The binder covered a largely helical face of a DUF7674 family protein from Olsenella, a surface where aromatic and aliphatic side chains lay among acidic ones. The target sequence, possibly one domain of the protein, was: MLLEVFRSKESELNEGLLGSFPEIKSEFESYVSWQDGMETGAFLTYGDVFRSHVERALTTGDSVFHERTADFIENLFLTGDDYATSVVYVGVLEGLKADCDNEKVRAFLKPVTRKQFEELVY

The starting binder was a nanobody of 121 residues: QVQLQESGGGLVQPGGSLRLSCAASGRTDGISSMSWFRQAPGKEREFVAVAIRSIGKTFYADSVQGRFTVSRDDAKNTVYLQMNSLKPEDTAVYYCAIYRRLGRGRGAQYWGQGTQVTVSA

Structure prediction before any mutation:
């Protein structure tokens, strides 16, 4: 018997996020509970839930969280998936550039991500 | 409150072209991305294309790469989708979407009502 589940790009990105950052699960589930659950738009989940955790980690100096973040988003860029790439730009990097100390953000990013962050026009 | 109005859909033969437009009105400050999605009967809505202001780049689903071109006119808050070399499998309702960054930790995504594209011999 073939057990196969078709997953949307949204579901794949949201599952990947929770797999890499299980500590955000409670906030994530609350955020999506009145929306589309795991199908909730990844611009929204990455922008509202994930990025807020990244921003708080900058404030508290949580370097371990930053390192995990840097690896996670670098790997998304390296997949070459156009939609995943757009989610990192729109959901994560634009907000970090607009709202955070850019030198601190730049310092924890990996090479591909750092280059893209520096090239944002914000 | 953002209102999105799609236009340009219709019936076209395989190999033909169509150009979709979507104008945003209302609160249009902070628009980051302008996107197209589509939904065929019996299928889930799927990403088609996105134009991102902050990096001046466009991205496409694999199924439309090389055939579709997304562009935006920020002065008019309008996004376009030029669809060339259309195939029957491109038949769907096409939805415009925008993402607005509202400030620290918040964003909103808005959807149009959709425009039908039918590709049939």

All structures and binding effects described here were computed, and none were measured. Numbering ran sequentially along each chain, without an antibody scheme. Each step mutated the template, the best design up to then, and was compared with it.

The first step changed Y to R at position 99, in CDR3, and was computed to be highly unfavorable. The binder's Y99 had rested against the target's F43, L44 and V90, whereas the arginine variant could not be placed reliably. A charged group was probably a poor substitute for a ring on this hydrophobic patch.

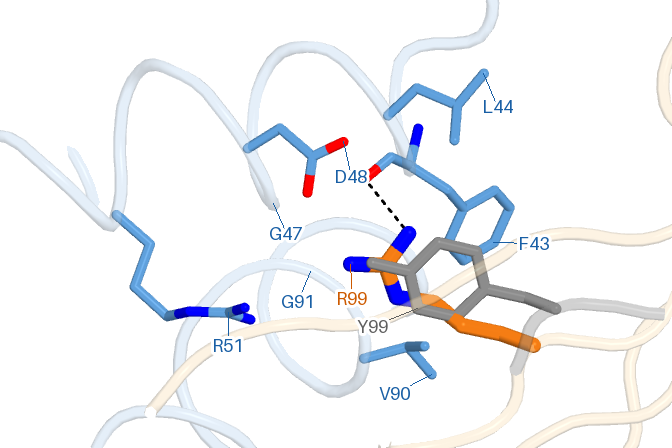
Y to R at position 99 near target F43, L44 and V90, with the old side chain gray, the new one orange and target residues blue. Here and below, any dashes link polar atoms that lie close in one sampled model; the description keeps to bonds found in a majority of the models.

With F to S at position 59, in CDR2, predicted affinity was much lower. The phenylalanine had lain across the target's D82, T85 and Y89. Serine kept D82 and hydrogen-bonded to S86 but reached neither T85 nor Y89, suggesting that a small polar group could not replace the ring's coverage.

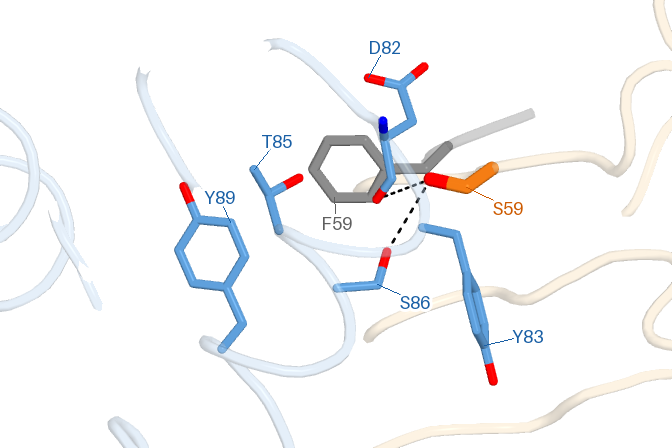
F to S at position 59, with target D82, T85, S86 and Y89.

Two CDR2 mutations came together, I to L at position 52 and S to A at position 54, and the design ranked lower. I52 had touched the target's S86, Y89 and V90, but leucine kept only Y89. S54 had hydrogen-bonded to the target's E94 and paired backbones with V121; alanine, lacking a hydroxyl, did neither and only grazed L120 and Y122. Either mutation could have been responsible.

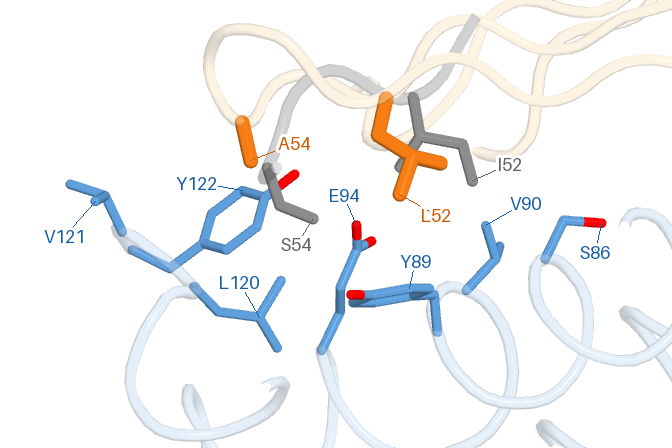
I to L at position 52 and S to A at position 54, with target Y89, V90, E94 and V121.

Combining T to S at position 58, in CDR2, with G to S at position 103, in CDR3, was predicted to improve binding. Neither serine held a steady contact, although G103 had brushed the target's D99. Elsewhere, framework residues F37 and E44 met the target's Y83 and F6, and the binder's G105 backbone bonded to R51, while its R104 lost a bond to D99. The benefit may have been indirect and could not be assigned to either mutation. Both entered the template.

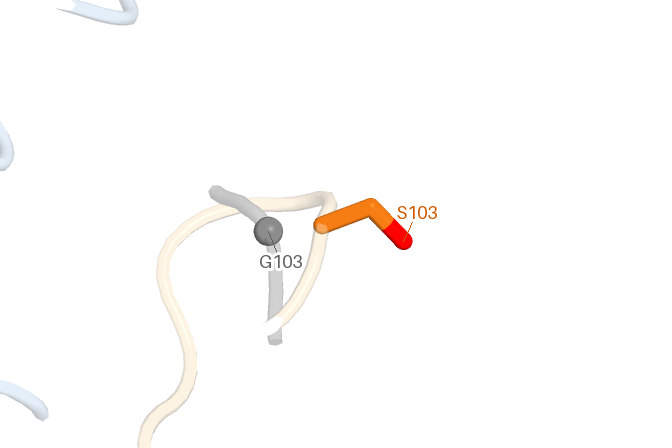
G to S at position 103, with no target residue close enough to be drawn.

Changing S to T at position 54 was predicted to weaken binding. Threonine preserved the bonds to the target's E94 and V121, so local contacts did not explain the result. In CDR3, R106 lost a salt bridge to the target's D48, and R101 gained one to E94 while approaching the like-charged R51.

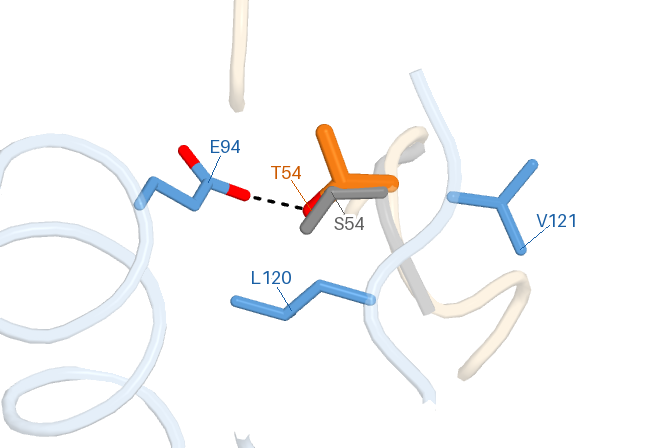
S to T at position 54, with target E94, L120 and V121.

Predicted affinity was higher after S to A at position 33, in CDR1. Serine had made only glancing contact with the target's F43 and V90, while alanine settled against both. A methyl group plausibly suited these nonpolar neighbors better than a hydroxyl did. The mutation was carried forward.

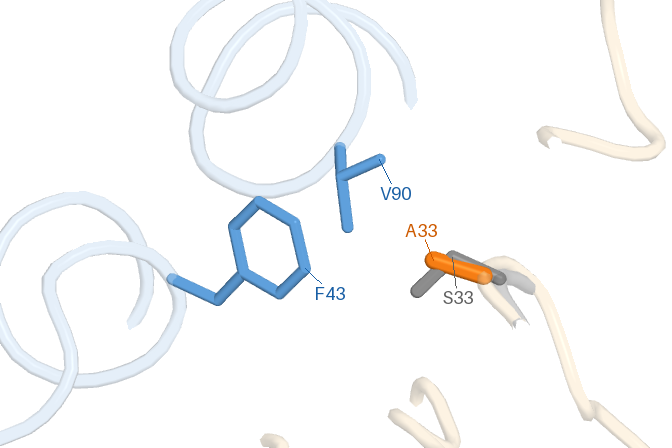
S to A at position 33, with target F43 and V90.

The next step paired S to R at position 54 with Y to R at position 99 and ranked far lower. The complex could not be modelled with confidence, leaving no dependable counterpart to the serine's bonds with target E94 and V121 or the tyrosine's contact with F43 and V90. Arginine at 99 had already been damaging alone, so little was learned about position 54.

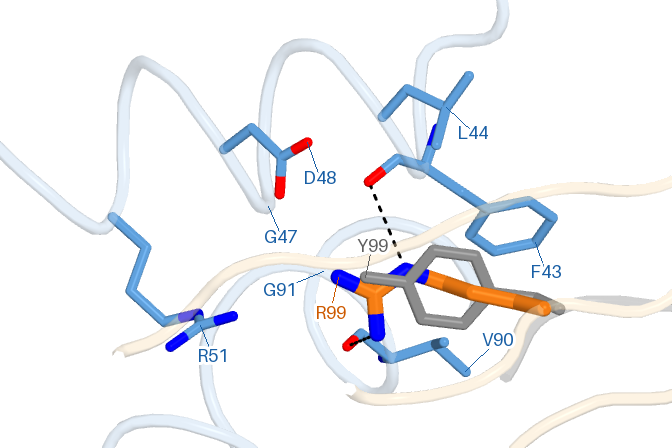
Y to R at position 99, with target F43, L44 and V90.

Substituting R to L at position 104, in CDR3, left predicted affinity about the same. Neither residue engaged the target steadily, which probably made the charge dispensable. The template kept its arginine.

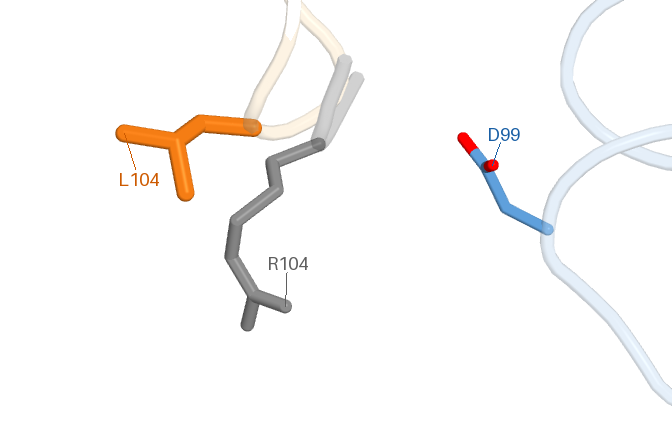
R to L at position 104, with target D99.

Together, I to V at position 52 and Y to R at position 99 were predicted to impair binding severely. The shorter valine retained the target's S86 and V90 but lost Y89. Arginine still touched F43 and V90 and bonded to the F43 backbone, but it brought its positive charge close to the target's R51, a likely source of repulsion. The binder's K57 also lost its hydrogen bond to Q116. The valine's own effect could not be separated.

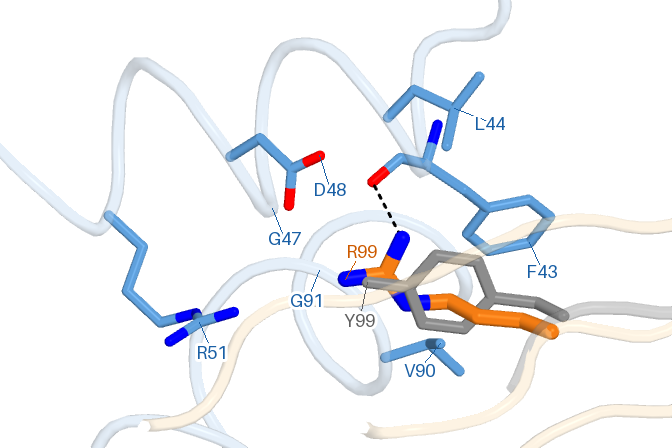
Y to R at position 99, with target F43, R51 and V90.

A design with R to K at position 53, in CDR2, ranked about level with the template and was not adopted. The exchange conserved the charge, and neither side chain had a lasting partner on the target.

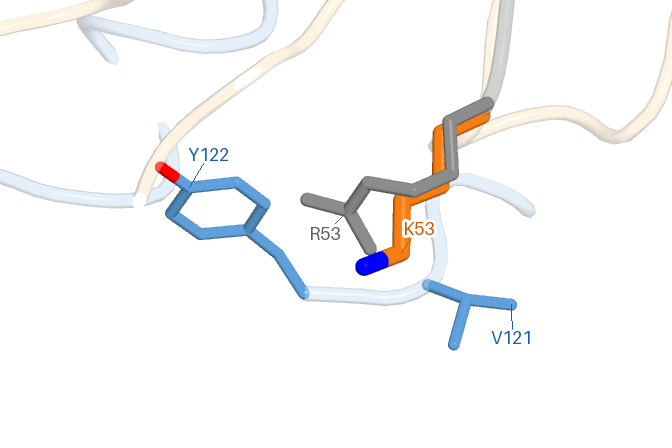
R to K at position 53, with target V121 and Y122.

In CDR3, G to L at position 105 was computed to be roughly neutral. Glycine had skimmed the target's G47, D48, R51 and D99, and leucine leaned against R51 and S52. The binder's R104 gained contacts while R101 and Q109 lost theirs with E94 and L44, so the changes may have cancelled. Glycine stayed.

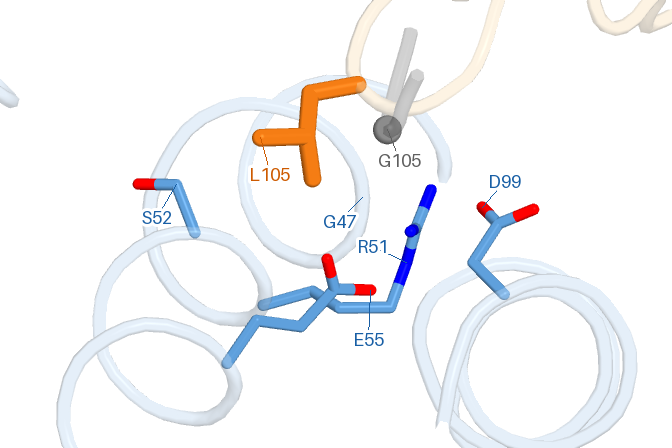
G to L at position 105, with target R51, S52 and D99.

Binding was predicted to weaken sharply with F to D at position 59. Aspartate gave up the ring's contacts with the target's T85 and Y89 and, despite bonding to the Y83 backbone, sat near the acidic D81 and D82. The binder's I52 also parted from Y89, and its S54 from V121. Repulsion probably compounded the loss of the ring.

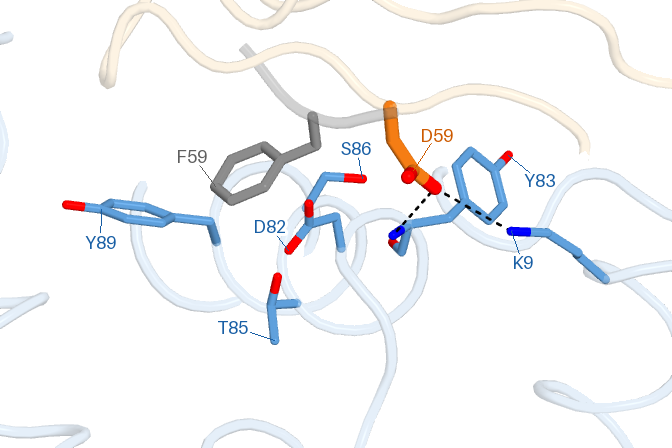
F to D at position 59, with target D82, Y83, T85 and Y89.

For K to R at position 57, in CDR2, predicted affinity was essentially unchanged. Lysine had hydrogen-bonded to the target's Q116, whereas arginine bonded to Y89 and formed a salt bridge with E119. The two arrangements seemed interchangeable, and lysine remained.

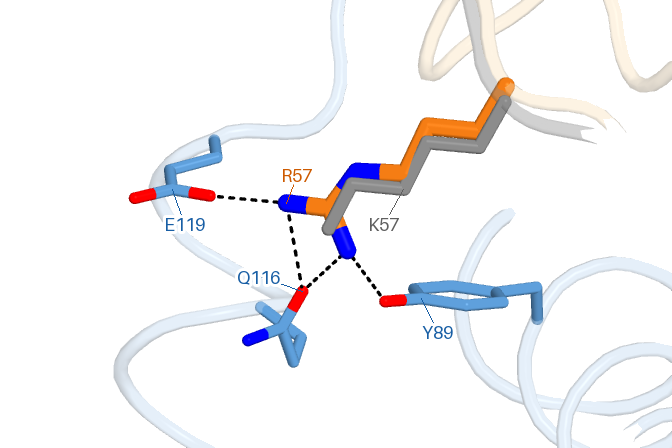
K to R at position 57, with target Y89, Q116 and E119.

The mutation F to V at position 59 ranked far below the template. Of the ring's partners on the target, valine kept only D82. The binder also lost the bonds from K57 to Q116 and from the Y60 backbone to D82. Hydrophobicity without reach was apparently insufficient.

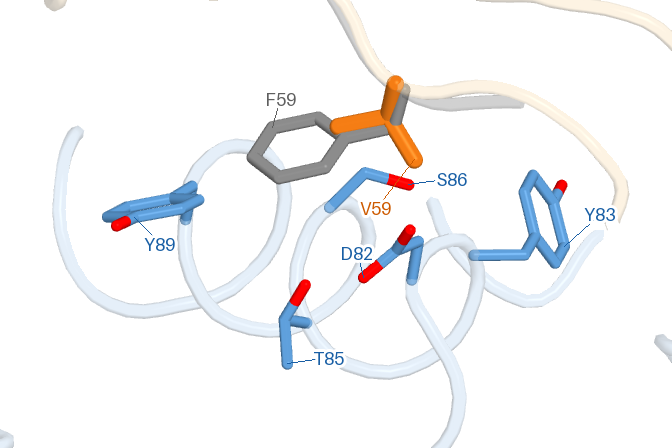
F to V at position 59, with target D82, T85 and Y89.

Replacement of F to N at position 59 was computed to be unfavorable. Asparagine hydrogen-bonded to the target's S86 and the D82 backbone, which may have softened the loss relative to serine, aspartate and valine. Like them, however, it left T85 and Y89 without the ring's cover.

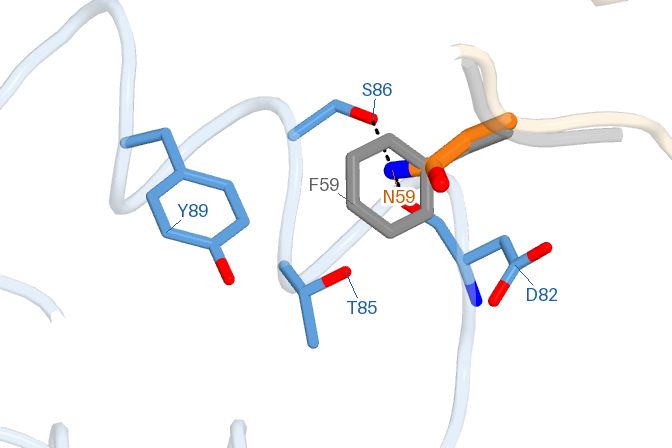
F to N at position 59, with target D82, T85, S86 and Y89.

Changing A to S at position 108, in CDR3, was predicted to strengthen binding. Both residues only brushed the target's L44. Further along the loop, S103 and the R104 backbone gained hydrogen bonds to the target's D99, while R101 left E94. The serine may have acted by shifting the loop, and it joined the template.

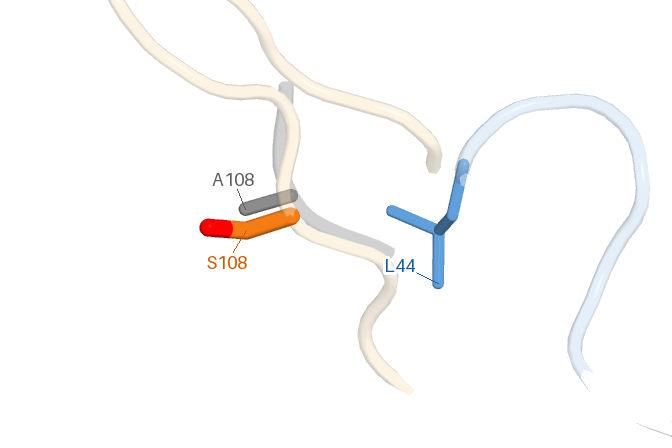
A to S at position 108, with target L44.

With G to M at position 107, also in CDR3, the design ranked lower. Methionine kept the glycine's backbone bond to the target's D48 and added contact with L44 and V90. However, the binder's A33 lost F43, its Y99 lost L44 and its F59 lost S86. The long side chain may have crowded a patch that was already occupied.

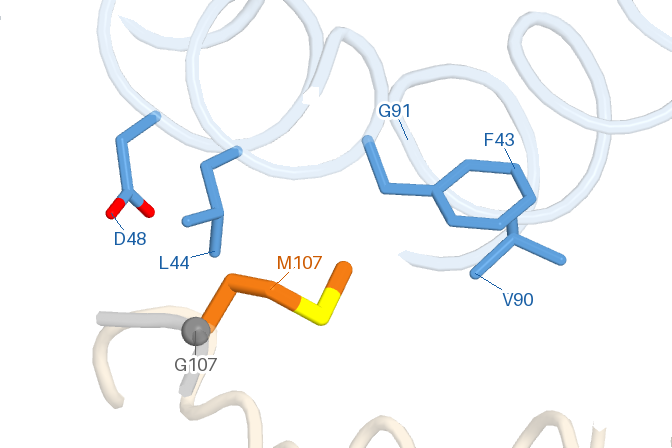
G to M at position 107, with target F43, L44, D48 and V90.

The best design carried S to A at position 33, T to S at position 58, G to S at position 103 and A to S at position 108. It ranked far higher than the start, and its interface was predicted with confidence. Its sequence was: QVQLQESGGGLVQPGGSLRLSCAASGRTDGISAMSWFRQAPGKEREFVAVAIRSIGKSFYADSVQGRFTVSRDDAKNTVYLQMNSLKPEDTAVYYCAIYRRLSRGRGSQYWGQGTQVTVSA

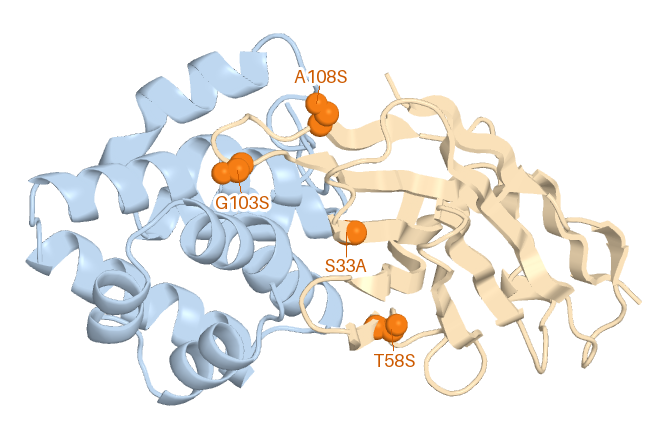
The final complex, with the target pale blue, the binder pale orange and the side chains that differ from the start as orange spheres.

The predictions favored aromatic rings at two binder positions: Y99 against the target's F43, L44 and V90, and F59 across D82, T85, S86 and Y89. A small nonpolar A33 suited the edge of the first patch. I52 linked the two regions and was never bettered, though never mutated alone, while framework F37 and F47 covered the target's Y83. Among the polar contacts, the predictions favored serine at 54, bonded to E94 and V121, accepted lysine or arginine at 57, and preferred a CDR3 with glycine at 107 and serine at 108 that reached D48 and D99. Positions 53, 104 and 105 tolerated the mutations tried. The computed results argued against arginine at 99, smaller or acidic residues at 59, threonine at 54 and a bulky side chain at 107.